Researcher: The target is a DUF493 domain-containing protein from Bacteroidota.

Target sequence: MSEGTFDKLREQLELQEWPNVYLFKFIVPNTPHLLAQTTALFDETAHIQFHESSNAKFVSVSVKEMMLDVDSIIEVYNKAQKIEGIISL

Starting binder: MRIEELKRLVREWGSKGGIPEGLGYQPVINFLKNNAKSLDEVEEIRKLVLRAVKRFVKARDLEDALEFLLEFVNEDFEELKEYVEERLREEAQ

The two are predicted to dock like this:
């Protein structure tokens, strides 16, 4: 499983109440494969916004969703960390 | 209590690379929208996040992404300050 500090992320997220609207932002290298993996983190009905860096090396992926609980948010981040080169903002 | 806990977490992220494989400032933004008690608190956190970004970039050899990351942090915190200012004005009514 994850070697990261999801415990600290959980602690932070538990400081507020859920359900709530949550803004996810990721940056990935600008390749079709990594972008496809990143968009697949979300439901096909999700409203995904893309922004390309000025040097075209990176793309940001922004998704605003109603999240039911802390576990659902952590699951997104857990899946995201498996994508090579992804930066969770 | 909650803001001080957040400051502690943000300080830790820079030296350890932040949230696993990421910067993790979006959780910070989402918390501050409804919980920051002043614009000064938002600014204190922004400064901590900027330091964490720079440490993260250096630790991961991501200098090519630095300007892009700073652009988003600054934009997100400007939007946050506007949101918090409006919320605080309404709460004072």
């Amino acid at each position: 499983m994850s070697e990261g500090t999801f415990d600290k992320l959980r602690e932070q997220l538990e400081l507020q109440e859920w359900p709530n609207v949550y803004l996810f932002k990721f940056i990935v290298p600008n390749t079709p494969h990594l972008l496809a993996q990143t968009t697949a983190l979300f439901d096909e009905t999700a409203h995904i916004q893309f922004h390309e860096s000025s040097n075209a090396k990176f793309v940001s992926v922004s998704v605003k969703e109603m999240m039911l609980d802390v576990d659902s948010i952590i699951e997104v981040y857990n899946k995201a960390q498996k994508i090579e080169g992804i930066i969770s903002l | 209590m909650r803001i001080e806990e957040l400051k502690r977490l943000v300080r830790e992220w820079g030296s350890k690379g932040g949230i696993p494989e990421g910067l993790g400032y979006q959780p910070v933004i989402n918390f501050l929208k409804n919980n920051a008690k002043s614009l000064d608190e938002v600014e204190e956190i922004r400064k901590l996040v900027l330091r964490a970004v720079k440490r993260f970039v250096k630790a991961r050899d991501l200098e090519d992404a630095l300007e892009f990351l700073l652009e988003f942090v600054n934009e997100d915190f400007e939007e946050l300050k506007e949101y918090v200012e409006e919320r605080l004005r309404e709460e004072a009514q």

Structures, and every verdict on whether an edit strengthens, weakens or preserves binding, are computed rather than measured.

The first candidate edits the binder with L6->A and F56->Y. L6 rests against target Q12, and F56 against target I87. Is binding predicted to be more or less avid?

Modeller: Apparently neither, so the starting design remains the running best. A6 only grazes target Q12 and L15, while Y56 still meets I87, probably because it keeps the aromatic ring.

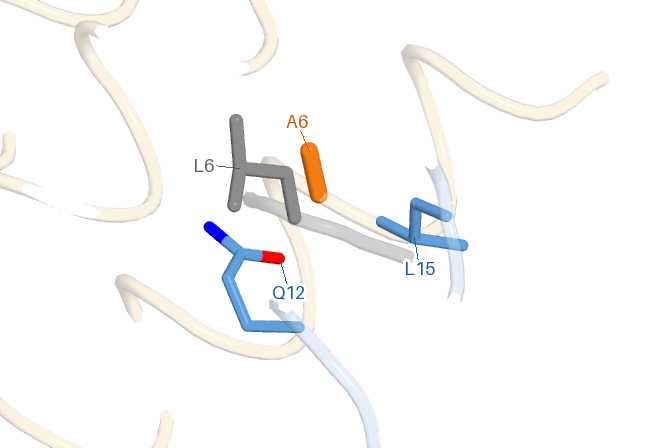
Binder L6->A near target Q12 and L15, with the old side chain gray, the new one orange and target residues blue. These views use one predicted model apiece and draw its polar contacts as dashes; some don't hold up in repeat predictions, and the text doesn't count them.

Researcher: Binder loop residue P20 lies against target T5 and F6. What's the predicted binding outcome of P20->Q?

Modeller: A reduction. Glutamine only brushes target F6 and Q81, and binder L23 and G24 lose their backbone hydrogen bonds to target S88. Proline's rigid ring may hold this loop in shape.

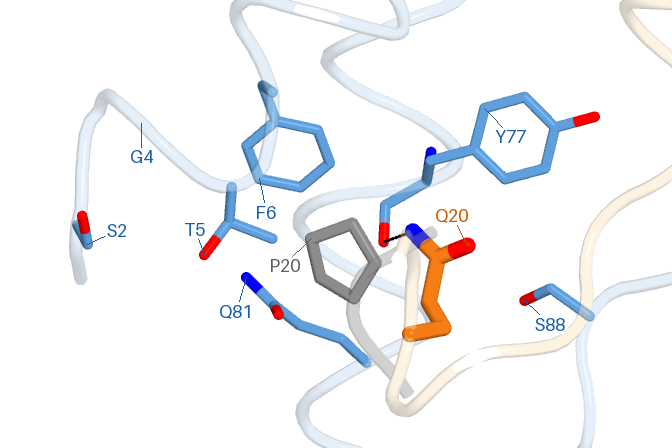
Binder P20->Q with target residues including T5, F6, Q81 and S88.

Researcher: In binder helix 2, Q26 touches target L23, K25 and L89, with a backbone hydrogen bond to L89. Say whether Q26->R raises predicted binding.

Modeller: It doesn't; it lowers it. Arginine touches and hydrogen-bonds to target L89 but gives up L23 and K25. A positive charge may sit poorly so near that lysine.

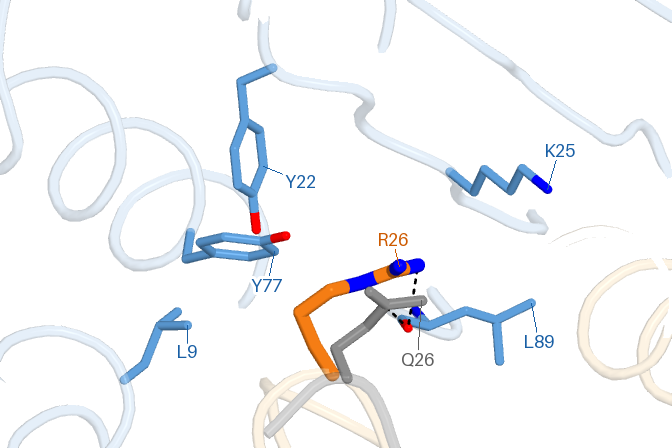
Binder Q26->R near target Y22, K25 and L89, with the old binder overlaid on the new pose.

Researcher: Binder E21 contacts target Q81, while F31 contacts target L15 and Q16 and hydrogen-bonds to Q16 through its backbone. After E21->D with F31->Y, is modelled binding more or less avid?

Modeller: It looks unchanged, and neither edit is kept. D21 skims target I86. Y31 retains the L15 contact and the backbone bond, suggesting that either aromatic ring serves.

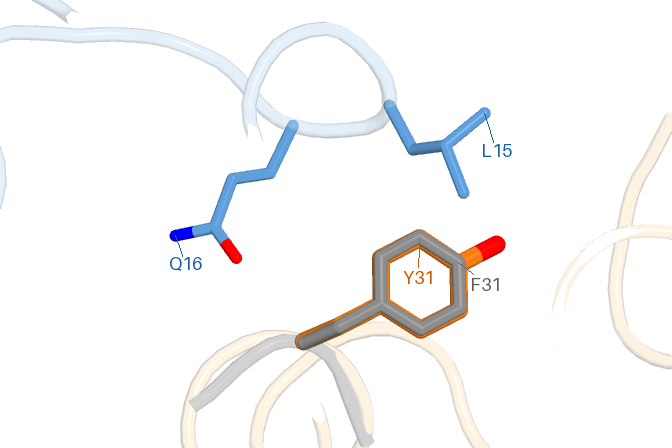
Binder F31->Y beside target L15 and Q16.

Researcher: D76, in binder helix 4, forms a salt bridge with target K25. What outcome is expected from D76->S?

Modeller: Weaker predicted binding. Serine finds no lasting contact, and being short and uncharged, it probably cannot replace aspartate as the lysine's partner.

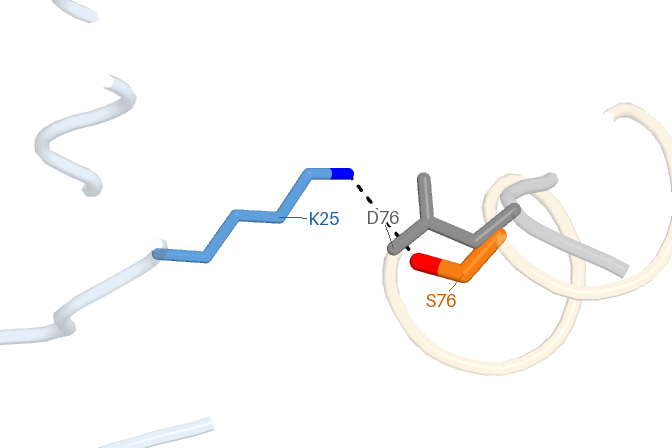
Binder D76->S with target K25.

Researcher: V28, in binder helix 2, only grazes target Q12. Say whether V28->S raises computed binding.

Modeller: No, it lowers it. Serine grazes Q12 too, so direct contacts don't explain the drop. The backbone bonds to target S88 disappear, so perhaps valine supports the binder's own fold.

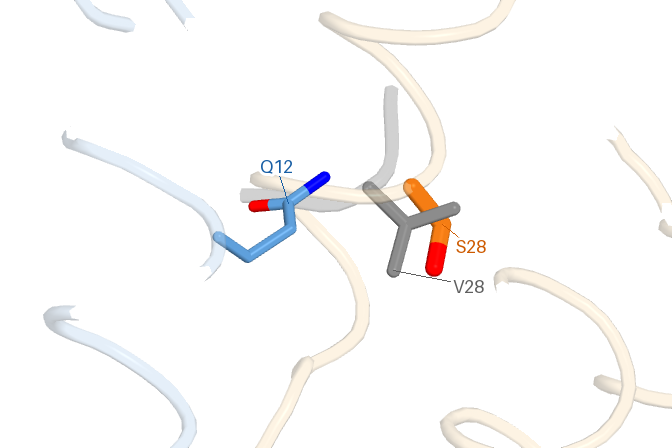
Binder V28->S near target Q12.

Researcher: Back to binder F31, which leans on target L15 and Q16. After F31->A, is predicted binding more or less avid?

Modeller: Less avid, it seems. Alanine loses L15 and hardly reaches Q16. Since tyrosine was tolerated, a large side chain covering that leucine appears useful.

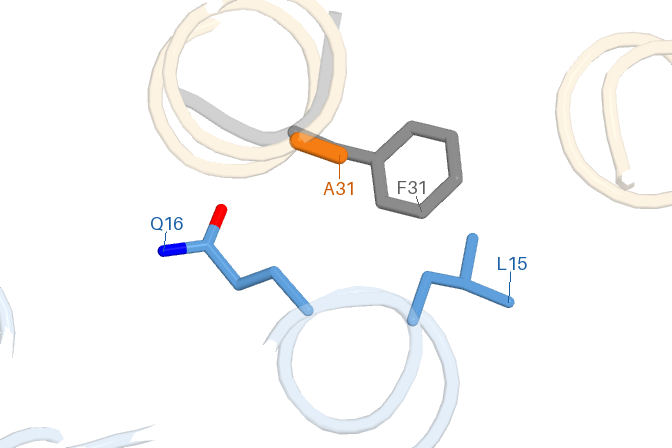
Binder F31->A beside target L15 and Q16.

Researcher: Binder R2 touches target L15, and binder I19 touches target L9. What's the modelled outcome of R2->K with I19->A?

Modeller: A reduction. Neither new residue holds a contact. Losing isoleucine's hydrophobic packing is a plausible cause, but the edits' effects can't be separated.

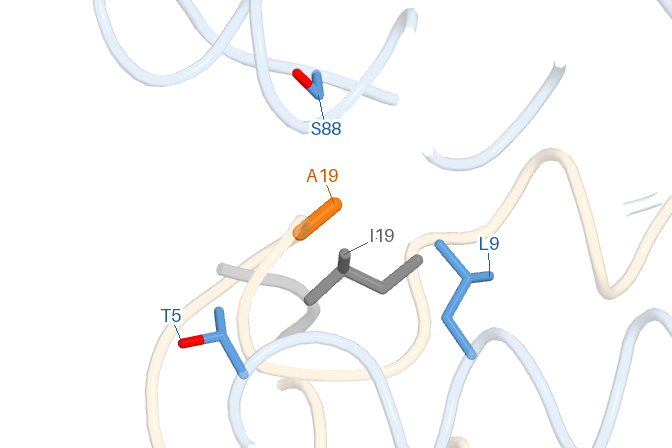
Binder I19->A with target T5, L9 and S88.

Researcher: N30, in binder helix 2, sits against target Y22 and hydrogen-bonds to the backbone of target L23. Say whether N30->L raises predicted binding.

Modeller: It does, and this becomes the running best. Leucine gives up the hydrogen bond and settles against target Q16 and W18. Nonpolar packing beside the tryptophan probably outweighs the lost polar contact.

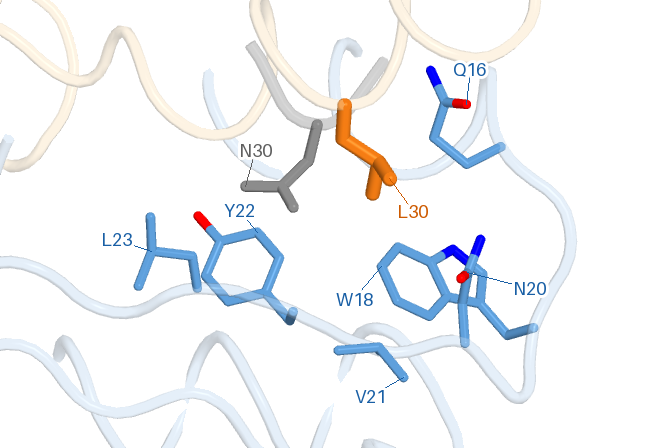
Binder N30->L among target residues including Q16, W18, Y22 and L23.

Researcher: With L30 in place, the next candidate changes binder D76, still paired with target K25. After D76->Y, is computed binding more or less avid?

Modeller: Far less avid, it seems. Tyrosine lies against target L23 and K25, and the binder shifts on the target. As with serine, the salt bridge is gone, and the added bulk may compound that loss.

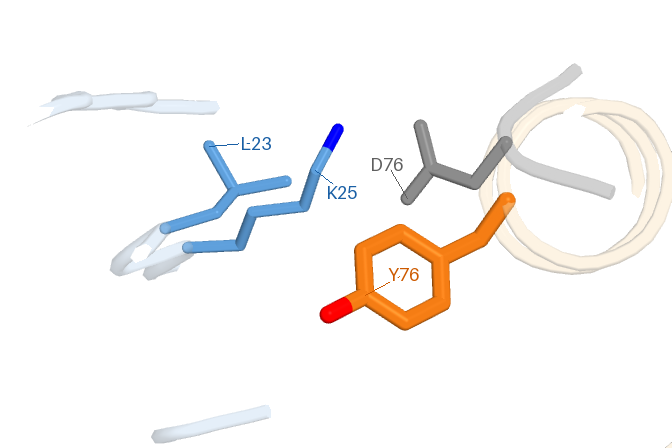
Binder D76->Y with target L23 and K25.

Researcher: L69, in binder helix 4, packs against I27 on a target strand. What's the predicted outcome of L69->N?

Modeller: A large reduction. Asparagine scarcely reaches target I27 and L89, and binder L23 loses target I87. A polar amide likely suits this hydrophobic patch poorly.

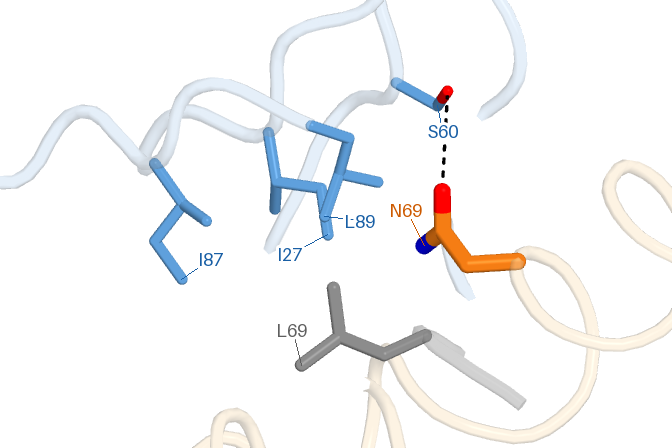
Binder L69->N with target I27, S60, I87 and L89.

Researcher: On the same helix, binder F72 contacts target K25, I27, S60 and L89. Say whether F72->S raises modelled binding.

Modeller: It does, giving a new running best. Serine only brushes target K25 and L89, and binder Y25 and Q26 lose their backbone bonds to L89, although binder L30 gains target Y22. The contacts don't readily explain the improvement; the ring may have crowded the interface.

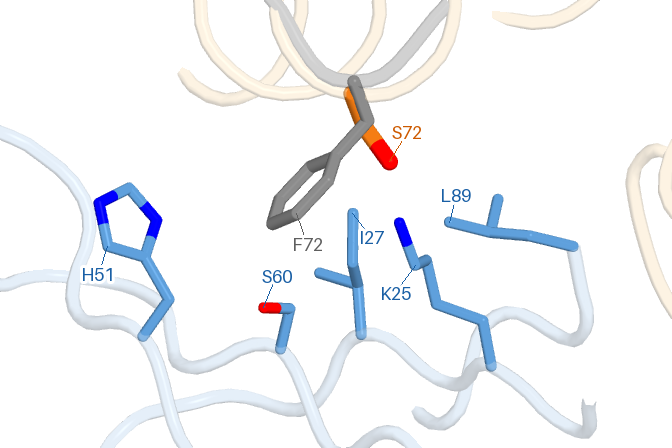
Binder F72->S with target K25, I27, H51, S60 and L89.

Researcher: In that design, binder E21 touches target F6, and binder F68 spans target I27, H51, E52, S53, F58, V59 and S60. After E21->N with F68->L, is predicted binding more or less avid?

Modeller: More avid, it seems, and both edits join the running best. N21 hydrogen-bonds to the backbone of target Q81 and pairs backbone to backbone with target S88. L68 keeps all of phenylalanine's partners except E52, and binder E67 gains hydrogen bonds to target S54. A better-anchored loop or a snugger helix could be responsible, so neither edit gets sole credit.

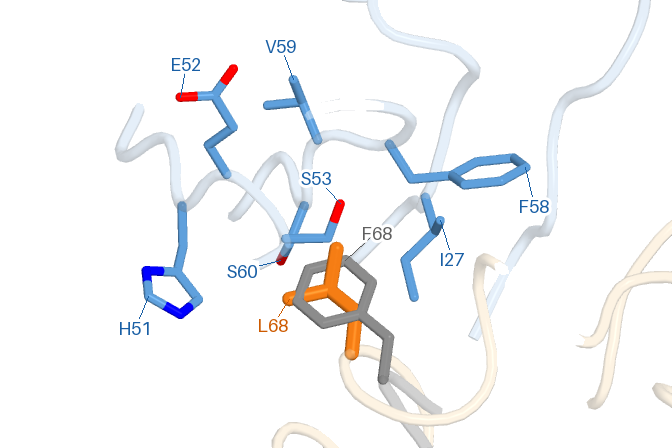
Binder F68->L with target residues including I27, H51, F58 and S60.

Researcher: Binder P20 now rests on target T5, F6 and Q81. What's the computed binding outcome of P20->S?

Modeller: A reduction. Serine makes no stable contact, and neighbouring N21 loses its bonds to target Q81 and S88. Like glutamine, it probably leaves the loop too flexible.

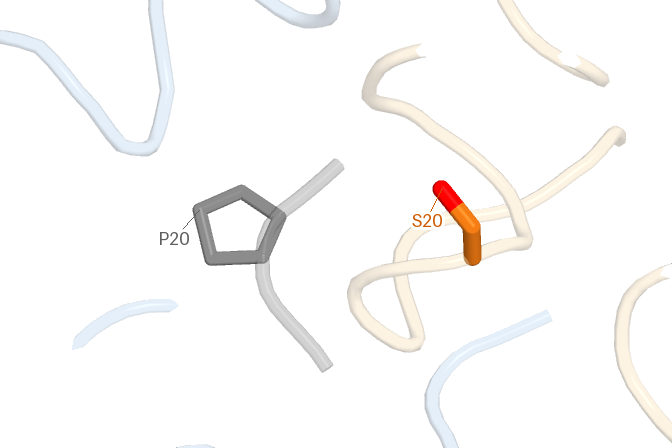
Binder P20->S, with the old binder overlaid on the new pose and no target residue close enough to draw.

Researcher: Binder Q26 now touches target L23 and L89. Say whether Q26->K raises predicted binding.

Modeller: It doesn't; it lowers it. Lysine reaches target L9, Y22 and L89 and hydrogen-bonds to the target L23 backbone, but binder I19 loses target L9 and Y77, and P20 loses target F6. As with arginine, a long, positive side chain seems to disturb other contacts.

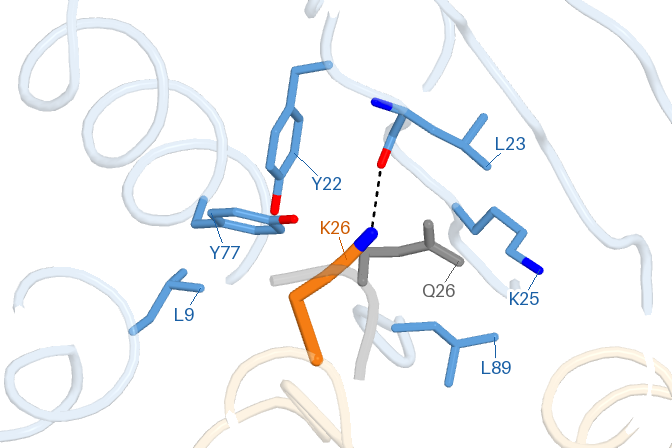
Binder Q26->K among target residues including L9, Y22, L23 and L89.

Researcher: Binder I19 packs against target L9 and Y77, while K47, in binder helix 3, has no regular target contact. After I19->A with K47->R, is modelled binding more or less avid?

Modeller: Less avid, it seems. Neither A19 nor R47 engages the target. Both candidates containing I19->A fare worse, which points to the lost hydrophobic packing, though that edit never appears alone.

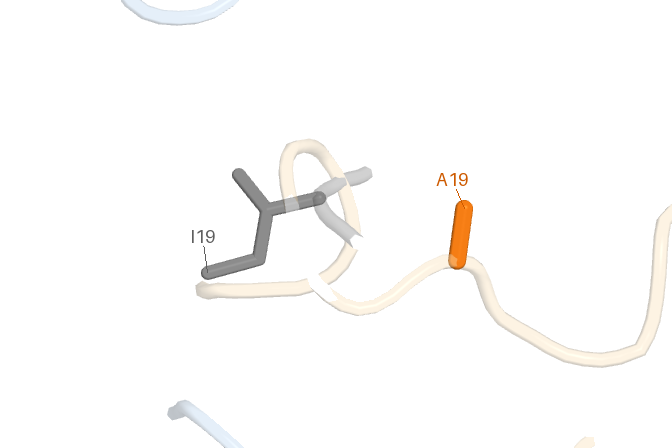
Binder I19->A, with the old binder overlaid on the new pose and no target residue near enough to draw.

Researcher: Which design is best overall?

Modeller: The one carrying N30->L, F72->S, E21->N and F68->L. Its predicted binding is far better than the starting design's, and its interface is modelled with confidence.

Final binder: MRIEELKRLVREWGSKGGIPNGLGYQPVILFLKNNAKSLDEVEEIRKLVLRAVKRFVKARDLEDALELLLESVNEDFEELKEYVEERLREEAQ

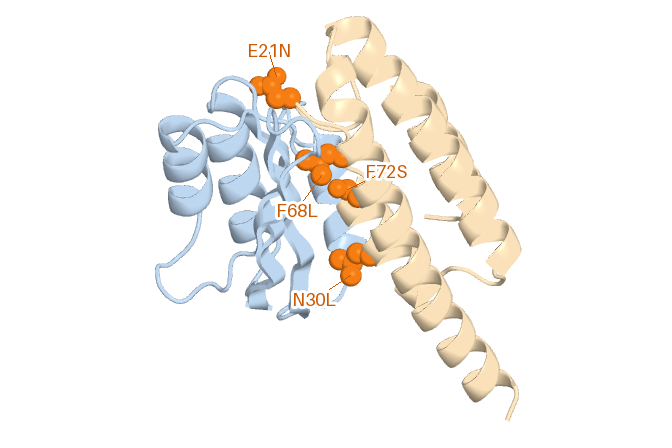
The whole final complex, with the target pale blue, the binder pale orange and the changed side chains as orange spheres.

Researcher: What does this target want from a binder?

Modeller: The predictions favor hydrophobic packing backed by well-placed polar contacts. In the binder's loop, that means proline at 20 against target T5 and F6, and probably isoleucine at 19 against target L9 and Y77. In helix 2, they favor neutral glutamine at 26, valine at 28, leucine at 30 beside target W18, and an aromatic ring at 31 over target L15. In helix 4, they favor leucine at 69 on target I27, small serine over phenylalanine at 72, and aspartate at 76 paired with target K25. Binder N21, bonded to target Q81 and S88, and L68, on the target's strands, are supported only as a pair.

On the binder, the predictions argue against replacing P20, putting a positive charge at 26, making 28 or 69 polar, trimming 31 to alanine, or removing the negative charge at 76.